Target, D,D-heptose 1,7-bisphosphate phosphatase from Rhodospirillales: MIAPKQPKPAAFLDRDGVLNLDIGYAHRPDQISWVVGAKAAVQLLNQRGYWVFVVTNQAGIARGLYDQKAVNDLHLWMASEMRQAGAVIDDFRFAAFHPDFDDGRFSAQSDWRKPGPGMILDLQAHWPVIQDGSFLIGDRDSDVAAAKAADLPGFLFDGDDLLATIKNILRQLDSASVAVESPDNRHK

Starting design, a 63-residue minibinder: MTLEEVKELDDKEFKELAKKLDKFLKEQQLGSIQVNEDDKQIYFPEYTEEEAIEIIKYVEENN

Predicted structure:
């Protein structure tokens, strides 16, 4: 039978505006331009012992602009492109539900759409995620709100260099871990 | 059941199999499946085809 997975903290990454440039409704490989430092950032997270997950709202499905197969195929292609660069995205979730285009097909997963935490919680249920050290990075307020709803730190990406941003996040989280392990700070 | 035999299931049978597989992987924290209901495809990103067939067989035998 299949071997157990080693528990790890997780980095939850938005897709559009974080990994790839946001052109609106990207759903084909030829529409993907990688953000500066995206592949190196994923590789760094792998090297630091993180699961790397993508959590993305995909209202284009509810709007009928493309379907779940197109999104699944795109995500497989993105994972393959990352592997060619020596980086691993471990899993993806997308939210097909949108309240303005709700015809009932996706309403059972309405909490998956950010700012709801459903995609994050589903990944945590399927993968052995260590909560301590886990975080989310996105480019919208709804991303940070989804992280808060899942009891994770959320960081807002400004669109510049994802590798530099991830390095800063990891440094910040390492400093918090060291402070927690200090015996007593009451006399400082 | 093979991945080709999965394509021969009716819609209700396919959805029930996908639910059982997702439940098993979730309970064991073994990752996820990807499902395309239109083509009746189940993809196991973390596993070889042989491993996927063994998982399907195990889930069918224990349900």
């Amino acid at each position: 039978m299949i071997a157990p997975k080693q528990p790890k903290p997780a980095a939850f990454l938005d897709r559009d505006g974080v990994l790839n440039l946001d052109i609106g409704y990207a759903h084909r490989p030829d529409q993907i331009s990688w953000v500066v430092g995206a592949k190196a950032a994923v590789q760094l997270l792998n090297q630091r012992g993180y699961w790397v997950f993508v959590v993305t709202n995909q209202a284009g499905i509810a709007r009928g602009l493309y379907d779940q197969k197109a999104v699944n195929d795109l995500h497989l292609w993105m994972a393959s492109e990352m592997r060619q660069a020596g980086a691993v995205i471990d899993d993806f979730r997308f939210a097909a539900f949108h309240p303005d285009f709700d015809d009932g097909r996706f309403s059972a997963q309405s909490d998956w759409r950010k700012p709801g935490p459903g995609m994050i919680l589903d990944l945590q249920a399927h993968w052995p995620v260590i909560q301590d050290g886990s975080f989310l990075i996105g480019d919208r307020d709804s991303d940070v709100a989804a992280a808060k709803a899942a009891d994770l730190p959320g960081f807002l990406f400004d669109g510049d260099d994802l590798l530099a941003t991830i390095k800063n996040i990891l440094r910040q989280l390492d400093s918090a871990s060291v402070a927690v392990e200090s015996p007593d700070n009451r006399h400082k | 059941m093979t991945l080709e035999e999965v394509k021969e299931l009716d819609d209700k049978e396919f959805k029930e199999l996908a639910k059982k597989l997702d439940k098993f992987l979730k309970e064991q924290q073994l990752g996820s499946i990807q499902v395309n209901e239109d083509d009746k495809q189940i993809y196991f990103p973390e596993y070889t085809e042989e491993e996927a067939i063994e998982i399907i067989k195990y889930v069918e035998e224990n349900n």

The site combined the target's N-terminal tail (Met1 to Lys5), a helix end and loop (Ala125 to Pro128), a strand (Asp91 to Arg93) and the helix carrying Asn72 and Leu76. Binder Leu30 and several neighbours gathered around target Ile2, while binder Asp22, Lys26 and Gly31 met target His126. All structures and outcomes here were computed, so statements about binding describe the predicted quality of the interface and were never tested experimentally.

## L30F

The L30F mutation decreased predicted affinity relative to the starting design. Leu30, in a binder loop, rested against target Ile2, and phenylalanine kept that contact. The larger, flatter side chain may have fitted less comfortably, but the contacts alone did not explain the loss.

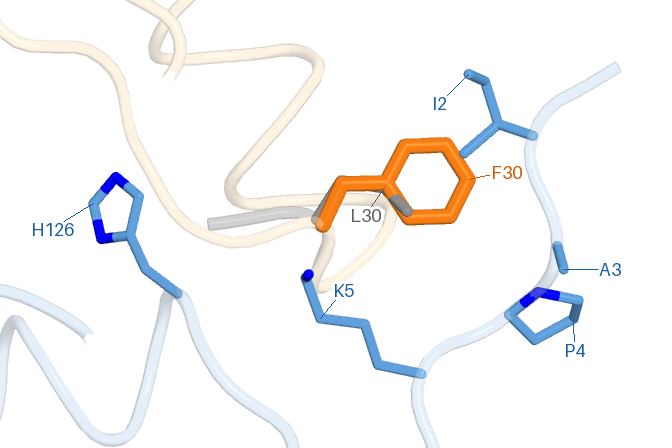
L30F beside target Ile2 to Lys5 and His126, with the old side chain gray, the new one orange and target residues blue. Each close-up shows one of several predicted models, with close polar atoms joined by dashes; the text goes by what most predictions agree on, which may be fewer bonds.

## Q34R, D39S, Y47I

Combining Q34R, D39S and Y47I caused a large decrease in predicted affinity. Binder Gln34, on the first strand, had only grazed target Asn72 and Leu76, as loop residue Asp39 had target Lys69. Binder Tyr47, also in a loop, had leaned on target Ile2. The mutant could not be placed reliably on the target, and no single mutation could be blamed.

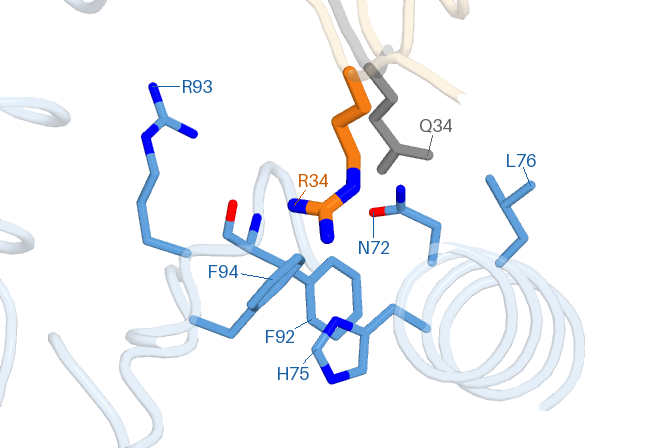
Q34R overlaid on the earlier design's pose, near target Asn72, Leu76 and Arg93.

## G31R, Y43D, E46D

With G31R, Y43D and E46D, predicted affinity fell steeply, and the binding geometry became uncertain. In the binder, Gly31 had shared a backbone hydrogen bond with target His126, Tyr43 on the second strand had covered target Leu76, and loop residue Glu46 had formed a salt bridge with target Lys5. Replacing glycine could have strained the loop, and aspartate is a poor partner for leucine, but neither effect was isolated.

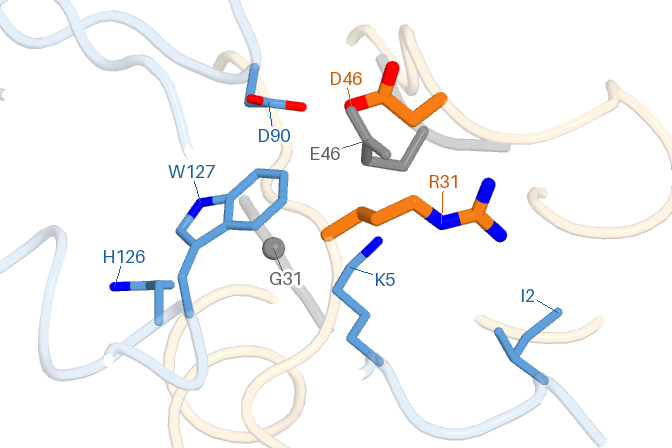
G31R and E46D on the earlier design's pose, with target Lys5, Asp90, His126 and Trp127.

## L30F, V35N, E46D

The mutant carrying L30F, V35N and E46D had lower predicted affinity than the start. Binder Phe30 still met target Ile2, while strand position 35 lost its faint contact with target Asn72. Binder Asp46 kept the salt bridge to target Lys5 and the contact with Trp127, but sat near the like charge of target Asp90. That repulsion may have contributed, although L30F had already been unfavorable alone.

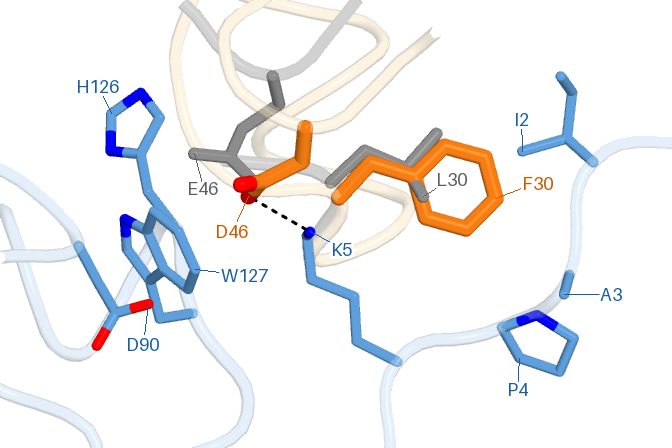
L30F and E46D with target Ile2, Lys5, Asp90 and Trp127.

## L30P, Q34F, Y58W

L30P, Q34F and Y58W together decreased predicted affinity sharply. Binder Leu30 and Tyr58, the latter on the third helix, had held target Ile2 and Met1 respectively, whereas Gln34 had been marginal. No trustworthy arrangement of the new complex emerged. Proline restricts the backbone and removes its amide hydrogen, so a distorted loop was one possible cause.

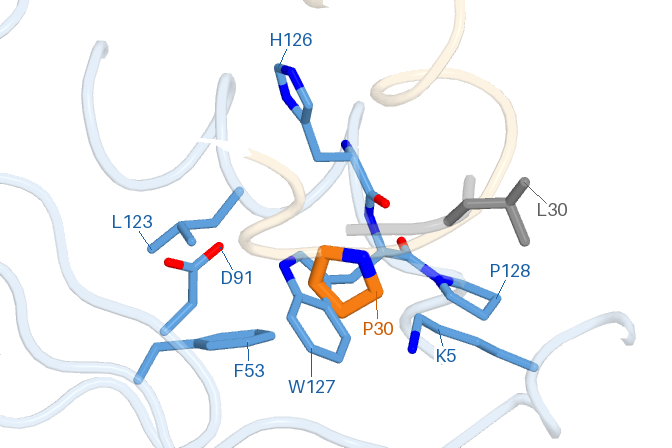
L30P superimposed on the earlier design's pose, near target Lys5, His126 and Trp127.

## Q29P, L30I, Q34W

After Q29P, L30I and Q34W, predicted affinity was far below that of the start. Binder Gln29 had hydrogen-bonded to the backbone of target Gln124 and Trp127 and lain against Trp127 and Pro128. Proline followed by a beta-branched isoleucine might have reshaped this loop, or Trp34 might have crowded the target helix. Without a dependable model of the complex, both remained guesses.

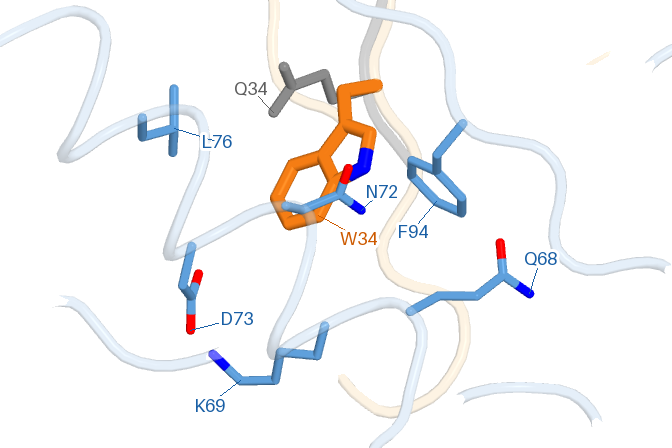
Q34W placed on the earlier design's pose, beside target Asn72, Asp73 and Leu76.

## Q29V, V35Q, Y43E, Y58W

Introducing Q29V, V35Q, Y43E and Y58W greatly decreased predicted affinity and left the binder's placement unresolved. Valine could not reproduce the side-chain hydrogen bonds of binder Gln29, and Glu43 put a charge where a ring had met target Leu76. The other mutations altered binder residues near target Asn72 and Met1, so the cause was not separable.

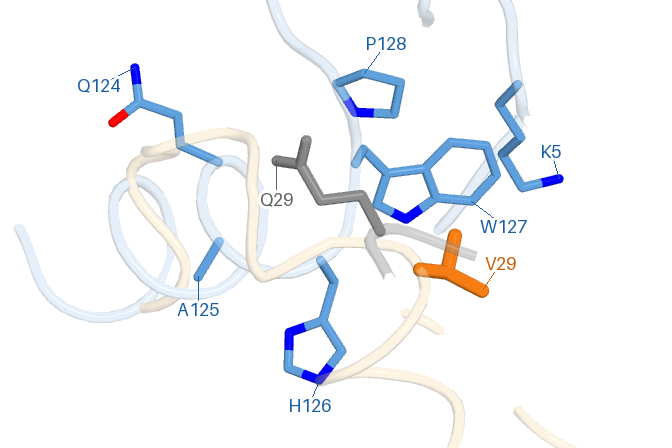
Q29V overlaid on the earlier design's pose, with target Gln124 to Pro128.

## E46S

On its own, E46S increased predicted affinity, making this mutant the best design so far. Binder Glu46 had paired with target Lys5 and rested on Trp127, whereas serine only brushed those residues and Asp90. Elsewhere, binder Leu30 gained contact with target Lys5 and binder Gln34 with target Asn72, while binder Glu51 let go of target Ile2.

Giving up a salt bridge can be worthwhile, because exposed ion pairs often contribute little. A small neutral residue plausibly sat more easily near target Asp90 and let its neighbours settle.

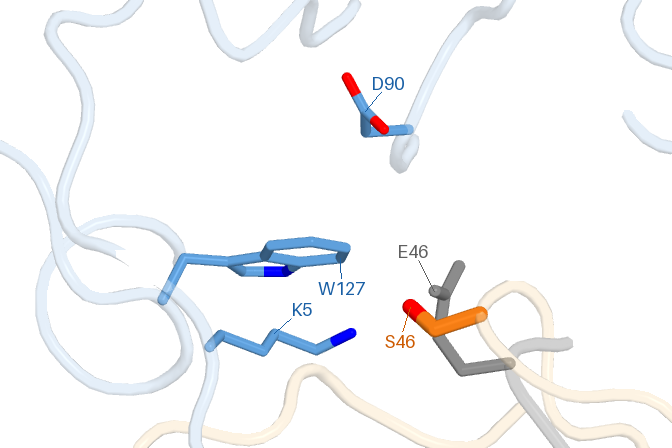
E46S among target Lys5, Asp90 and Trp127.

## F24W, Q29T, P45V, Y58R

Adding F24W, Q29T, P45V and Y58R to the E46S design raised predicted affinity, and all four were carried forward. Binder Thr29 lacked glutamine's hydrogen bonds but nestled against target His126, Trp127 and Pro128. Binder Val45 reached target Phe92, a good hydrophobic partner, where the loop's proline had only skimmed Asp90 and Asp91. Binder Tyr43 also gained contact with target Asn72 and Asp73, hydrogen-bonding to the latter.

Against that, binder positions 24 (second helix) and 58 both lost target Ile2, though Arg58 still touched Met1, and binder Gln34 lost target Asn72. The gains presumably outweighed these losses, but no individual mutation could be credited.

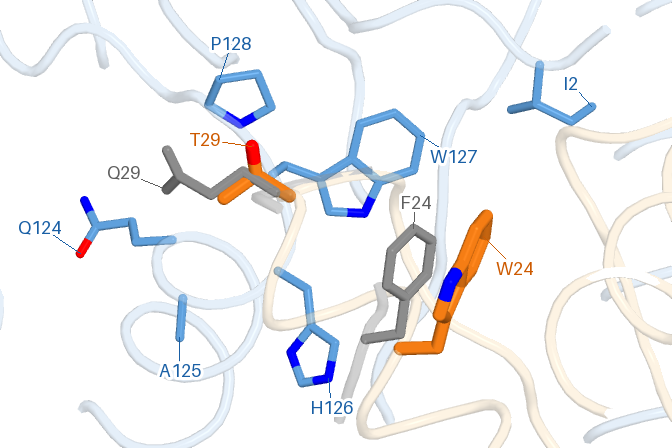
Q29T and F24W with target Ile2 and Gln124 to Pro128.

## K26R, L30K, V45T

K26R, L30K and V45T brought a large drop in predicted affinity from the best design so far. Binder Arg26, on the second helix, added a salt bridge to target Asp122. Binder Thr45 exchanged the Phe92 contact for hydrogen bonds with target Arg83 and Asp90. Binder Lys30 kept a backbone hydrogen bond to target His126 but lost Ile2. The new polar contacts apparently did not make up for the lost hydrophobic ones.

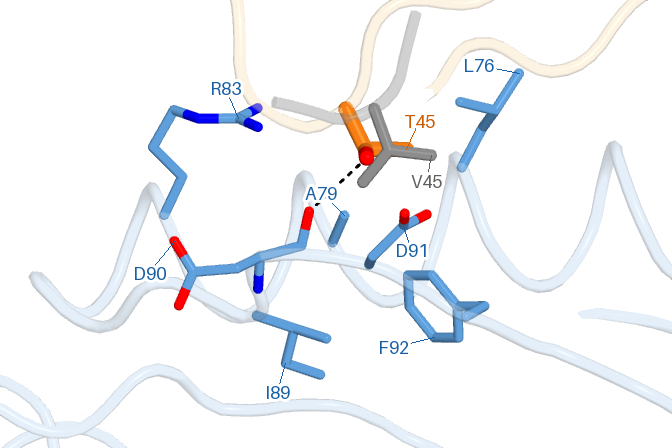
V45T near target Arg83, Asp90 and Phe92.

## L30K

Made alone, L30K decreased predicted affinity markedly. Binder Lys30 hydrogen-bonded to the backbone of target Ile2 in place of leucine's nonpolar contact, and its backbone bond to target His126 survived. Binder Tyr43 and Val45 also lost packing, despite new contacts from binder Asn36 and Tyr47. This suggested that position 30 needed a hydrophobic side chain, and that L30K could have accounted for much of the previous result.

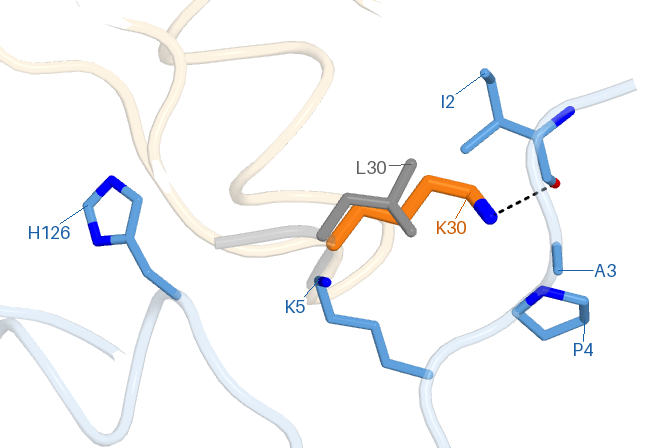
L30K beside target Ile2 to Lys5 and His126.

## N36Y

The single mutation N36Y lowered predicted affinity. Asn36, on the binder's first strand, had touched target Lys69, and tyrosine extended that contact to Gln68. Meanwhile binder Tyr43 lost its packing against target Asp73. A ring lying on flexible polar side chains may have offered too little to offset that disturbance.

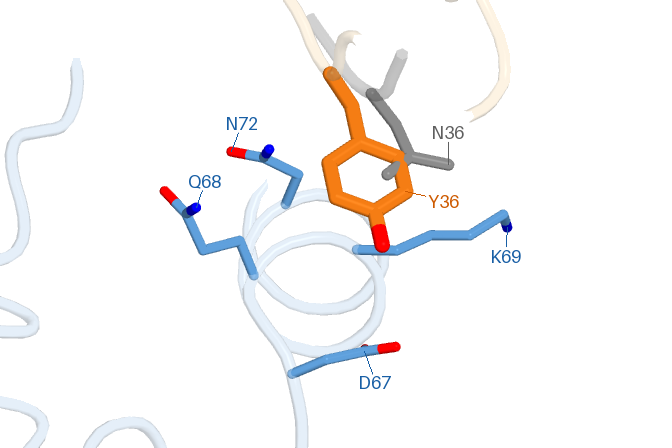
N36Y with target Asp67, Gln68, Lys69 and Asn72.

## G31E, N36E, Y43W, R58W

For the G31E, N36E, Y43W and R58W mutant, predicted affinity decreased substantially, and no reliable bound structure was obtained. The replaced binder residues had contacted target His126, Lys69, the helix around Asp73, and Met1, respectively. Losing glycine's backbone freedom or tyrosine's hydrogen bond to target Asp73 could have mattered, though neither was tested alone.

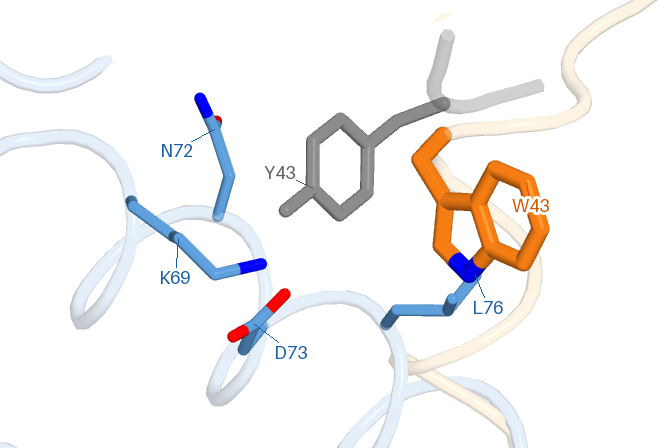
Y43W on the earlier design's pose, facing target Lys69, Asn72, Asp73 and Leu76.

## T29I, G31L, S46F, Y47Q

Together, T29I, G31L, S46F and Y47Q left predicted affinity much lower. Binder Thr29, Gly31 and Ser46 had lined the target segment from His126 to Pro128, while binder Tyr47 had touched target Ile2 and hydrogen-bonded to Lys5. The mutant's contacts could not be established, but leucine and phenylalanine may have been too bulky for positions previously filled by small residues.

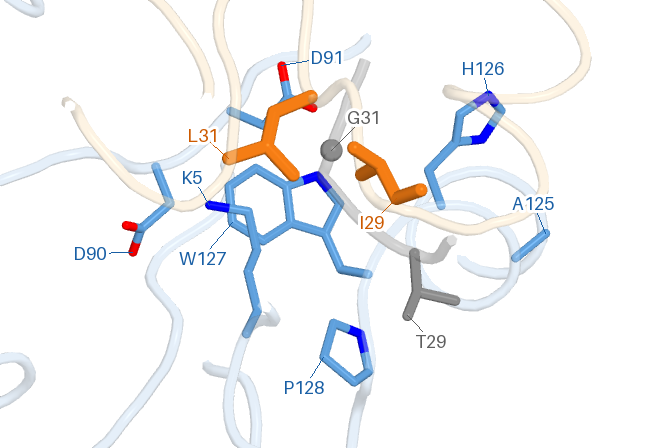
T29I and G31L superimposed on the earlier design's pose, near target Asp91 and Ala125 to Pro128.

## W24F, V35L, R58Y

With W24F, V35L and R58Y, predicted affinity increased, and the mutations were kept. Binder Phe24 and Tyr58, both returns to the starting residues, regained target Ile2, although position 58 gave up Met1. Binder Leu35 made no lasting target contact. Binder Asp38 gained a hydrogen bond to target Gln68, while binder Asn36 and Asp39 lost target Lys69 and binder Ser32 lost target His126. Rebuilding the hydrophobic cluster around Ile2 was a plausible explanation, but an indirect effect of Leu35 could not be excluded.

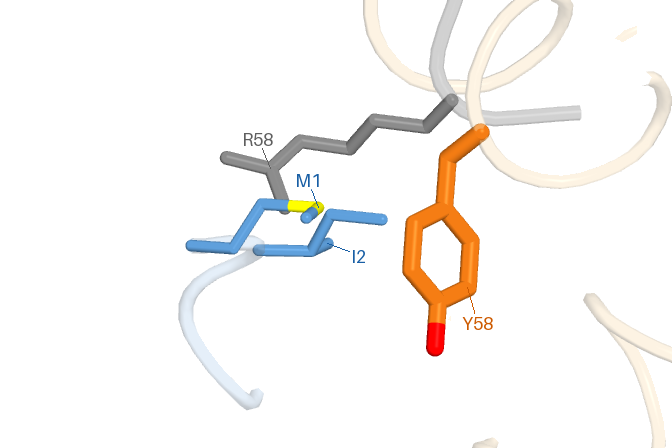
R58Y beside target Met1 and Ile2.

## The resulting design

That last mutant was the best overall: MTLEEVKELDDKEFKELAKKLDKFLKEQTLGSIQLNEDDKQIYFVSYTEEEAIEIIKYVEENN

It differed from the start by Q29T, V35L, P45V and E46S, with much higher predicted affinity and a confidently modelled interface.

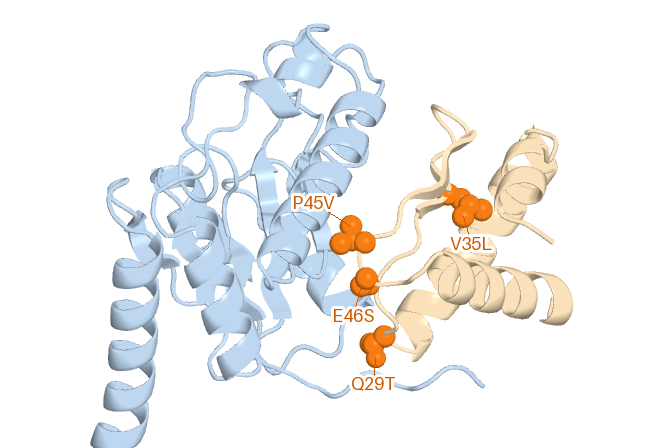
The whole final complex, with the target pale blue, the binder pale orange and side chains that differ from the start as orange spheres.

The predictions favored a hydrophobic cradle for target Ile2, built from binder Phe24, Leu30, Ile55 and Tyr58, with leucine preferred over both phenylalanine and lysine at position 30. Target His126 was held by hydrogen bonds from binder Asp22 and the backbone of Leu30 and Gly31, with Lys26 and Thr29 alongside. Binder Ser32 supplied polar contacts to target Asp91 and Arg93.

Farther along, the favored binder had tyrosine at 43 against target Asn72 and Leu76, a compact hydrophobic residue at 45 against target Phe92, and a small neutral residue at 46 beside target Trp127. The predictions argued against lysine at 30 and tyrosine at 36. They also disfavored proline at 29 or 30, replacing Gly31, bulky residues at 34 and acids at 43, although those warnings came only from mutants with several mutations.